Binder edits against the CRISPR-associated endoribonuclease Cas2 from Bacillota

The target is Cas2, a CRISPR-associated endoribonuclease from Bacillota; the sequence used here may be one domain of it. Cas2 proteins are best known for helping CRISPR systems acquire new spacers.

Target sequence: MFVIVAYDVSSSRGTKIMKICRKYLHHVQKSVFEGTITEAKLKQLQRELKNTLIPDLDKVSIYCLDSIKYASKIQIGAVEDMDIFL

The site combines strand residues (F2, I4, V28, Q29, V32, E34, Y63, L65, A71, S72, I84, F85, L86) with loop residues (D66 to Y70, and D83). Much of the strand surface is nonpolar, with E34 as an acidic spot. The loop is more mixed: D66 is acidic, K69 is basic, and I68 and Y70 offer greasy or aromatic surface.

The binder is an antibody Fv. H: marks its heavy chain and L: its light chain; residues without a prefix belong to the target. Numbering runs sequentially along each chain, not by an antibody scheme.

Starting design: VH: EVQLVESGGGVVQPGGSLRLSCAASGFTAGVLVQSWIRQAPGKGLEWVSGILRSGSLKYYRDSVKGRFTISRDNSRKTLYLQMNSLRAEDTAVYYCARYALRLSPGDDGDYWGQGTTVTVSS VL: DIVMTQTPLSLPVTPGEPASISCRSNQDLLNSNGKNLLEWYLQKPGQSPRLLIYKASNRASGVPDRFSGSGAGTDFTLRISRVEAEDVGVYYCMQALEAPLTFGQGTKVDIK

Backbone model:
């Protein structure tokens, strides 16, 4: 499946989150990774992110493409909407 | 204000080429997919091509594959459609459209430009 | 390609009365996540299209509640509970399940 990961974390944790995402996906923009991933690898990525981020402060959104136009959203950390500047 | 402005339309002979542009301004939310949709005079809507904002995934309707190329310049925030080997049936108003990511309950719109006219005639 | 068929193609209406437009696909539009990936658009005279309904039954932001979508699988309906004069234009259904994205032929709604 194709996924887009966008994160909003403090600069001090940004490098650690980036290193985790880089193991699975391609860096395409500041704080944005994407690529084709298996369901098993996606679950592994989610576990690593959950173990690393601070739930009350850090925000990670994973968009799983359902079609060319629609995506399902997985939210990790703070539940408020992210500011994504593309 | 969110704006999409198409340009590059015109009159061209069969076999000719045109490059359409779609300039975007005023967007502050994430954008997932950008598309070209066309409408021939007096006819319905026809999806032509789509691109994931990063350029990783590109899609075309079969009738334009090999002739049209969708691309994006992220530094200029501009979507392009290069149209080669144009045919009479490509005559239409061409719209660009962008789909916002659904980041909140109120963020569920799509955005369309006003269109640019392409006429292919002998 | 998924073929979308709309009926009727022309729909004269009287303001204040209900109206319905049917859309049928030649393939099931239900995706693996249980969503019907069908949309409805309105193109008013001289304007670009506007999204009314997504995923078969969800109203887009700013769309009046007199518009509703229903259906599943291959059969879908757009209903206007009380037509207003500003509702004139051409209505399109579109499948968003797979590329190429495909529209119905359009239904022209006009005042009688």

In the starting model, the heavy chain mostly covers the strands and the light chain mostly covers the loop. Every structure and every verdict below is a model's computed opinion of the interface; nothing here has been measured at the bench. Each variant is compared with the reference, meaning the best design so far.

1. This variant pairs H:R53S in CDR-H2 with L:E39Y in CDR-L1. In the reference, H:R53 hydrogen-bonds to Q29 and packs against L86, while L:E39 forms a salt bridge with K69, hydrogen-bonds to Y70 and lies against both. The pair is predicted to be strongly harmful, so the reference stays. Neither new side chain is placed reliably, so there are no new contacts to interpret. Losing the negative charge opposite K69 is a plausible cost, but the two edits cannot be separated here.

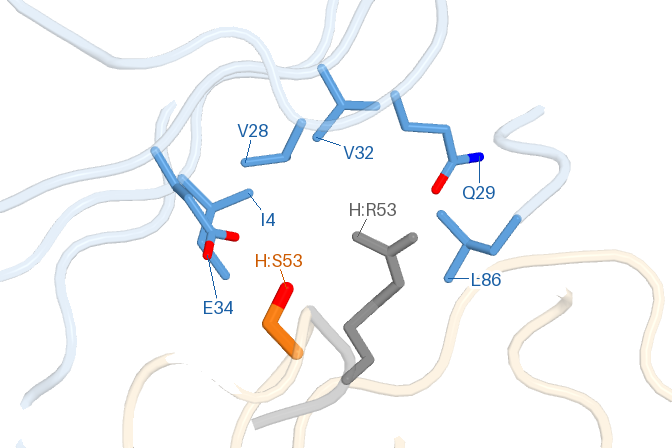
Close-up of H:R53S, with the variant laid onto the earlier design's pose: old side chain gray, new one orange, and target residues I4, V28, Q29, V32, E34 and L86 blue. Each close-up shows one of several predicted models, with close polar atoms joined by dashes; the text follows the consensus of the predictions, so the two can differ.

2. The edit is L:N31S in CDR-L1. L:N31 sits at the edge of the site and makes only slight contact with D66. Predicted affinity increases, and L:N31S is carried into the new reference. The serine itself has no lasting contact with the target. Elsewhere, H:L52 now packs against I4, while H:L101 gives up its packing on Y63. These shifts do not clearly explain the gain.

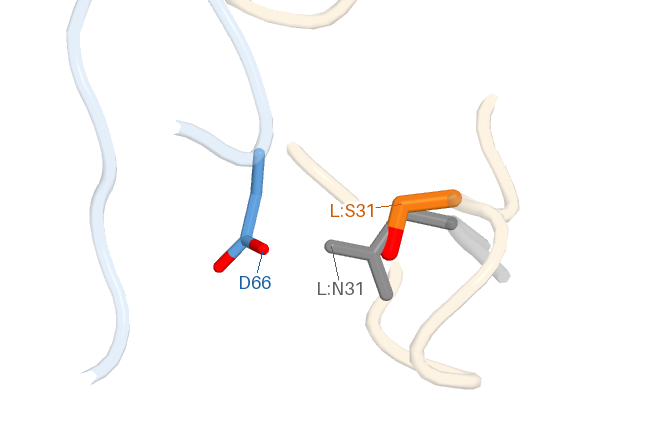
Close-up of L:N31S near target residue D66.

3. Here H:L57F enlarges a CDR-H2 side chain that packs against F2. The variant underperforms the reference in silico and is not kept. H:F57 still packs against F2, and H:L101 regains Y63, but H:L52 loses I4. The bulkier aromatic ring may simply fit this spot less well than leucine.

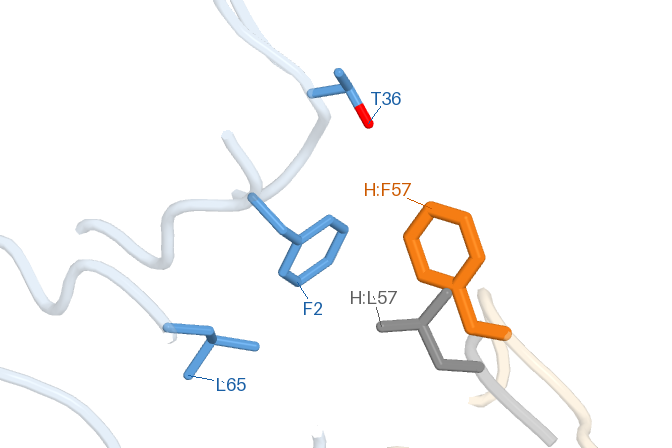
Close-up of H:L57F with target residues F2, T36 and L65.

4. Two heavy-chain edits arrive together: H:Y59L in CDR-H2 and H:L101D in CDR-H3. H:Y59 packs against I68, and H:L101 has light contact with Y63, K69 and A71. The calculation strongly disfavors the pair, and the reference is unchanged. Neither replacement has a dependable position in the model. One edit removes an aromatic ring and the other puts a charge where a nonpolar side chain was; either could contribute, and this variant cannot say which does.

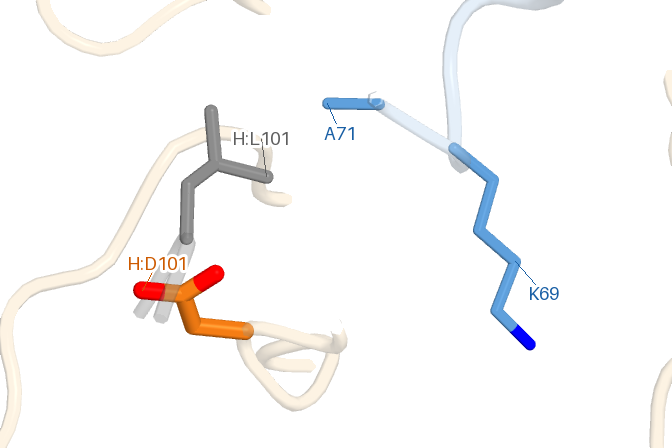
Close-up of H:L101D with target residues K69 and A71.

5. H:Y59M tests the same CDR-H2 position alone, again starting from a tyrosine packed on I68. It is predicted to bind worse than the reference, which stays as it was. The methionine keeps its packing on I68, and H:S54 gains contact with V28, but H:R53 loses a hydrogen bond to the backbone of L86. Since I68 is still covered, the missing aromatic ring is a reasonable suspect.

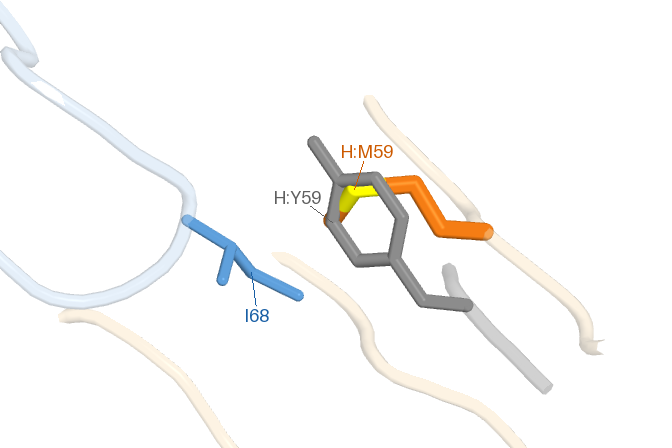
Close-up of H:Y59M with target residue I68.

6. This variant combines H:V33I in CDR-H1 with H:L103T in CDR-H3. H:V33 packs against I68, and H:L103 against Y63 and K73. The pair is predicted to be harmless, with no real change, and it is not carried forward. H:I33 reaches K69 as well as I68, and H:T103 touches A71 while keeping Y63 and K73. H:L101 also packs on Y63 again, and L:N33 hydrogen-bonds to S72. Both swaps are modest in size and preserve the local contacts, which fits the flat result.

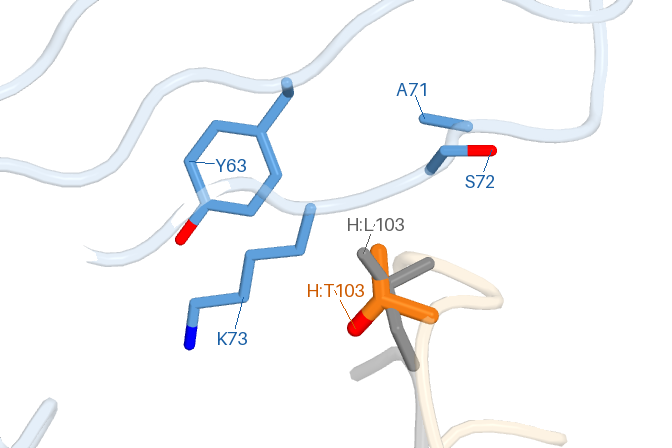
Close-up of H:L103T with target residues Y63, A71, S72 and K73.

7. H:L101E places an acid in CDR-H3, replacing a leucine that lies lightly against Y63, K69 and A71. Predicted affinity decreases, and the edit is dropped. H:E101 settles into no stable contact, although L:A96 gains packing on K69. Nearby K69 might have welcomed a negative charge, but the model shows no such pairing; giving up a nonpolar side chain probably costs more.

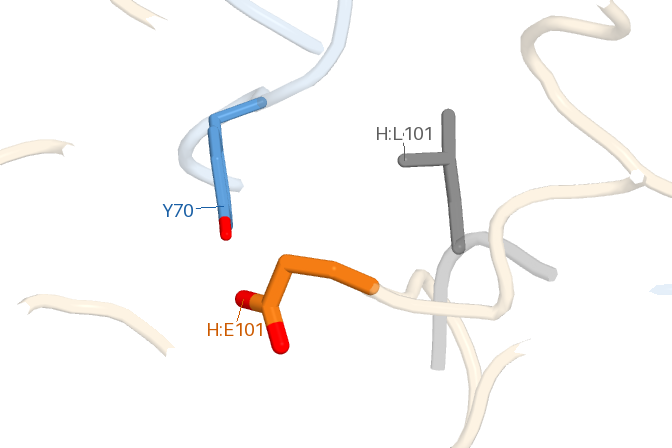
Close-up of H:L101E with target residue Y70, with the old binder laid onto the new pose.

8. H:A29W swaps a small CDR-H1 residue, in slight contact with D83 and F85, for the largest side chain available. The calculation sees essentially no difference, and the reference keeps H:A29. The tryptophan touches only D83, and lightly, while H:L101 gains packing on L65 and K69. Size alone seems to buy little here, perhaps because the new ring finds little target surface to cover.

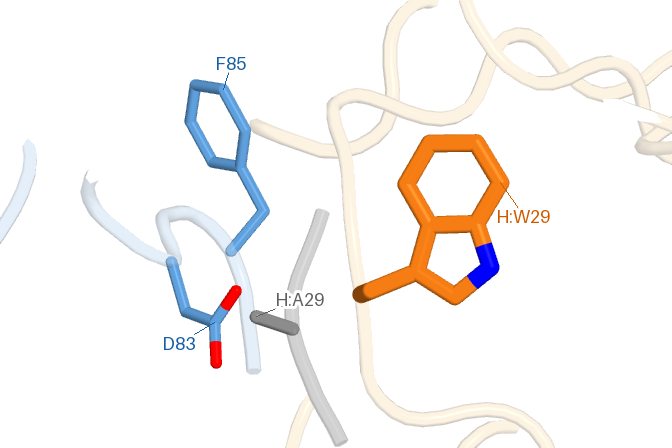
Close-up of H:A29W with target residues D83 and F85.

9. In CDR-L3, L:L101R replaces a leucine that packs against I68. The edit is predicted to be severely harmful, and the reference stands. The arginine has no trustworthy placement. A positive charge is a poor match for nonpolar I68, and neighboring K69 carries the same charge.

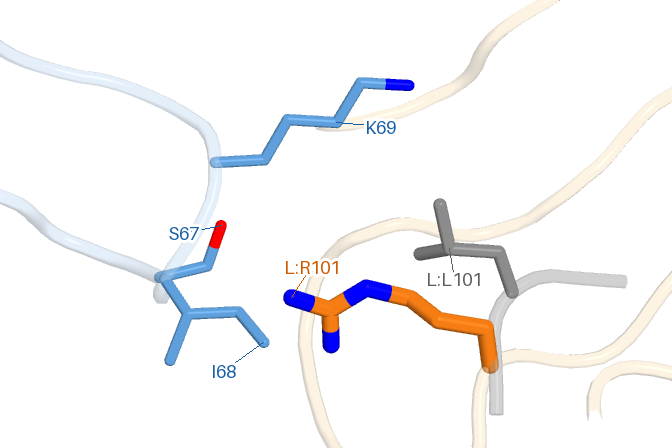
Close-up of L:L101R with target residues S67, I68 and K69.

10. The edits are H:R53P in CDR-H2 and H:L103I in CDR-H3. H:R53 packs on L86 and hydrogen-bonds to its backbone; H:L103 packs against Y63 and K73. Together they outperform the reference in silico, and both are carried forward. Yet H:P53 only grazes I4, Q29 and L86, and H:I103 holds no steady contact. The gains lie elsewhere: H:A29 packs on D83, H:V31 on Y63, and H:L52 on I68, though H:L52 loses I4. Proline's rigidity might favor a helpful loop shape, but the contacts do not prove it, and the credit cannot be divided.

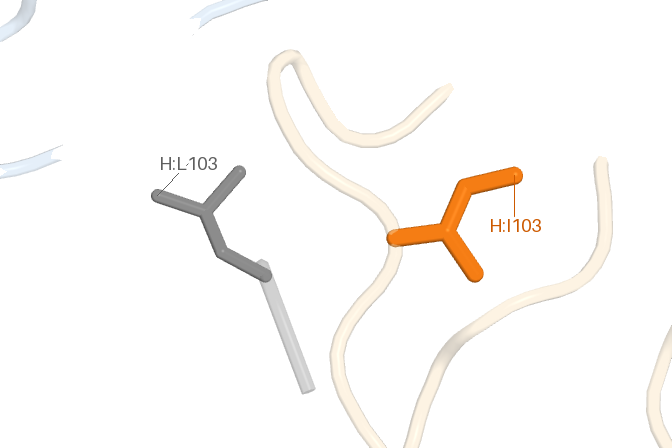
Close-up of H:L103I, with the old binder laid onto the new pose and no target residue close enough to be drawn.

11. L:L37K changes a CDR-L1 leucine that packs against Y70. Predicted affinity falls sharply, so the leucine stays. The lysine still packs against Y70 and even forms a salt bridge with D66. That new pairing evidently does not compensate in the model, perhaps because a charged side chain suits this spot less well than a nonpolar one.

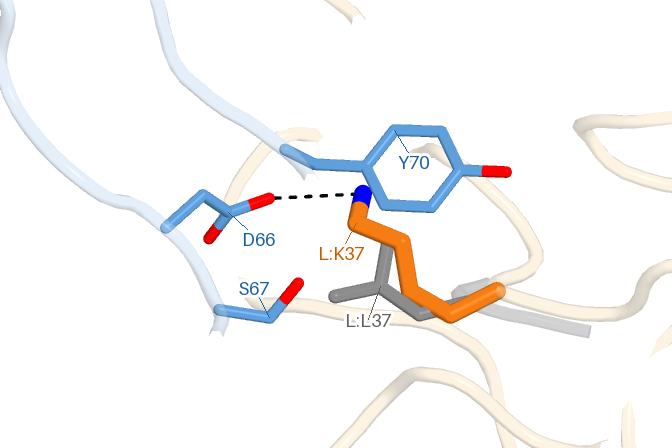
Close-up of L:L37K with target residues D66, S67 and Y70.

12. L:E39M returns to the CDR-L1 glutamate that forms a salt bridge with K69 and both hydrogen-bonds to and packs on Y70. The variant is heavily disfavored by the calculation, and L:E39 remains. The methionine's position is not modelled with confidence. With this edit standing alone, the likely reason is clearer: methionine has no charge to offer K69.

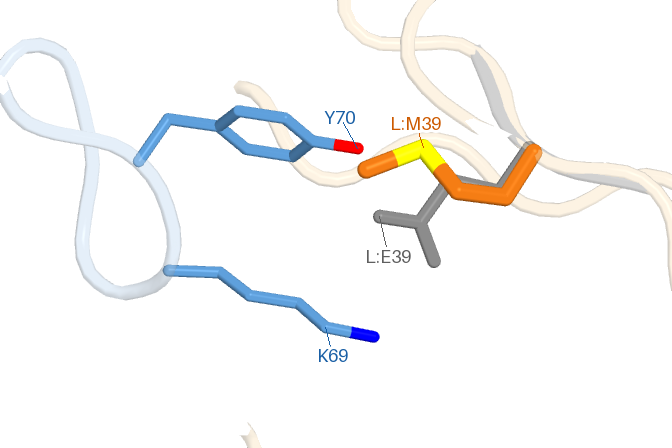
Close-up of L:E39M with target residues K69 and Y70, with the variant laid onto the earlier design's pose.

13. H:S54T in CDR-H2 comes with H:I103E in CDR-H3. H:S54 hydrogen-bonds to E34 and, through its backbone, to Q29; H:I103 has no steady contact. The pair is predicted to bind better, and both edits join the reference. H:T54 keeps the bond to E34 and packs against V28 and E34, helped perhaps by its extra methyl group. H:E103 packs on S72 and shares a backbone-to-backbone hydrogen bond with A71. H:R72 also bonds to the backbone of L86 and L:S31 to D66, while H:L101 loses L65. Which edit matters more is unresolved.

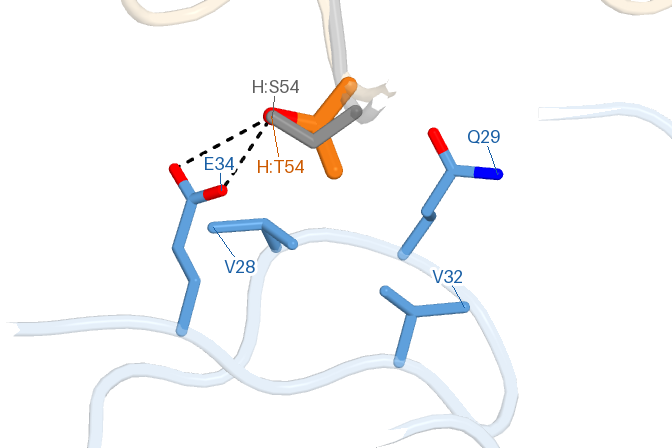
Close-up of H:S54T with target residues V28, Q29, V32 and E34.

14. H:L32E alters a CDR-H1 leucine that packs against F85 and shares a backbone-to-backbone hydrogen bond with L86. The variant is predicted to bind worse and is set aside. H:E32 has no lasting contact, H:G30 loses its backbone bond with L86, and H:N74 loses F85. H:L52 gains F2 and H:L101 regains L65, without rescuing the prediction. A charged side chain is likely a poor partner for nonpolar F85.

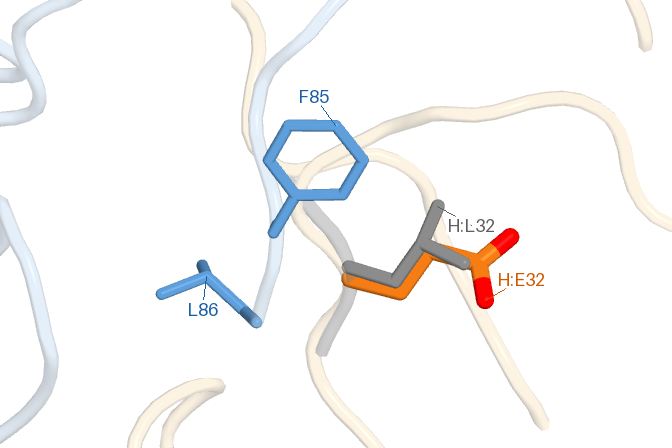
Close-up of H:L32E with target residues F85 and L86.

15. H:L52M in CDR-H2 is joined by L:L97F in CDR-L3. H:L52 packs against L65 and I68; L:L97 only brushes S67. Predicted affinity barely moves, and neither edit is adopted. Both new side chains keep the old contacts, though L:S31 loses its bond to D66. Swapping one nonpolar side chain for another appears tolerable at these positions.

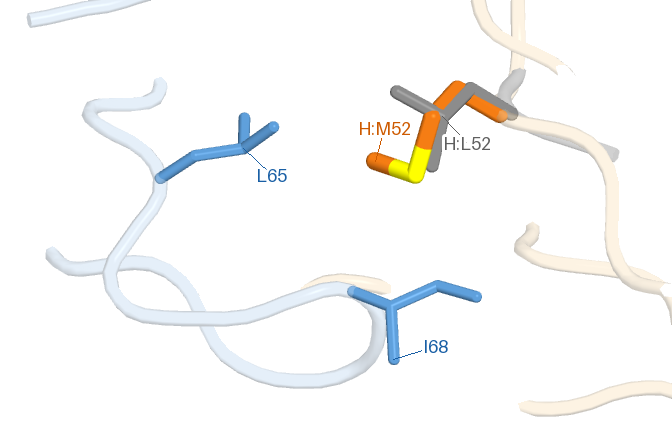
Close-up of H:L52M with target residues L65 and I68.

16. The edits are H:S56H and L:K55R, both in second CDR loops. H:S56 hydrogen-bonds to E34, and L:K55 packs against Y70. The model rates the variant level with the reference, which is left unchanged. H:H56 keeps E34 and adds packing on V28, L:R55 still packs on Y70, and H:L101 loses K69. Retaining the main local contacts is consistent with the neutral result.

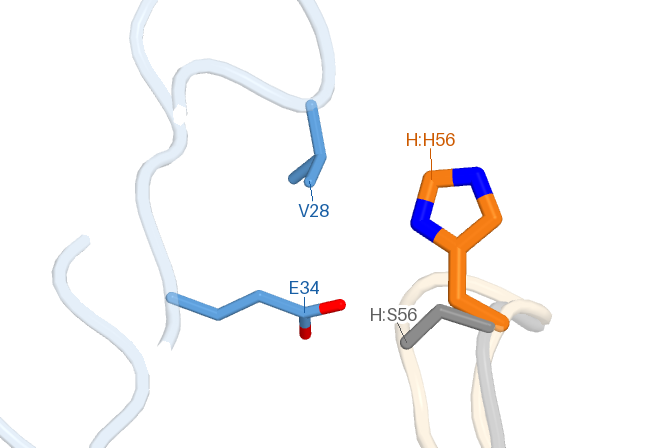
Close-up of H:S56H with target residues V28 and E34.

The overall best design is therefore the one reached in variant 13. It differs from the start by L:N31S, H:R53P, H:S54T and H:L103E, and is predicted to bind far better than the start, with moderate confidence in its modelled interface.

Final design: VH: EVQLVESGGGVVQPGGSLRLSCAASGFTAGVLVQSWIRQAPGKGLEWVSGILPTGSLKYYRDSVKGRFTISRDNSRKTLYLQMNSLRAEDTAVYYCARYALRESPGDDGDYWGQGTTVTVSS VL: DIVMTQTPLSLPVTPGEPASISCRSNQDLLSSNGKNLLEWYLQKPGQSPRLLIYKASNRASGVPDRFSGSGAGTDFTLRISRVEAEDVGVYYCMQALEAPLTFGQGTKVDIK

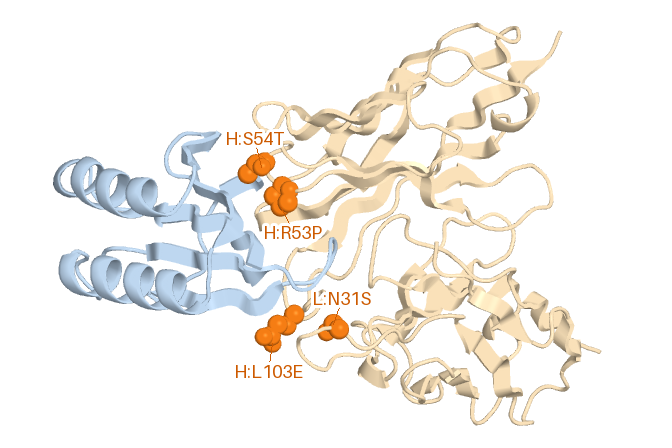
The whole final complex, with the target pale blue, the binder pale orange and the side chains that differ from the start shown as orange spheres.

What this target wants from a binder

Around the 66 to 70 loop, the predictions favor a light chain with an acid at L:39 facing K69, and nonpolar side chains at L:37 against Y70 and L:101 against I68. Lysine at L:37 and arginine at L:101 are both sharply disfavored. A basic residue at L:55 suits Y70, with lysine and arginine looking equivalent in a paired test.

On the heavy chain, the predictions favor tyrosine at H:59 over I68, leucine rather than phenylalanine at H:57 against F2, and a nonpolar residue at H:32 beside F85. H:101 should also stay nonpolar: glutamate is worse alone, and aspartate belongs to a much worse pair. H:52 appears to accept leucine or methionine. Near E34, hydrogen-bonding side chains fit well: threonine at H:54 is part of an improved pair, and serine or histidine seems workable at H:56.

Some lessons stay open. Serine at L:31 helps on its own, without a clear contact to explain it. Proline at H:53 and glutamate at H:103 each arrive in a favorable pair, so their separate value is unknown. The main things to avoid are losing the acid opposite K69 and putting charges where nonpolar side chains meet I68, Y70 or F85. A new salt bridge or a larger side chain is no guarantee of a better prediction.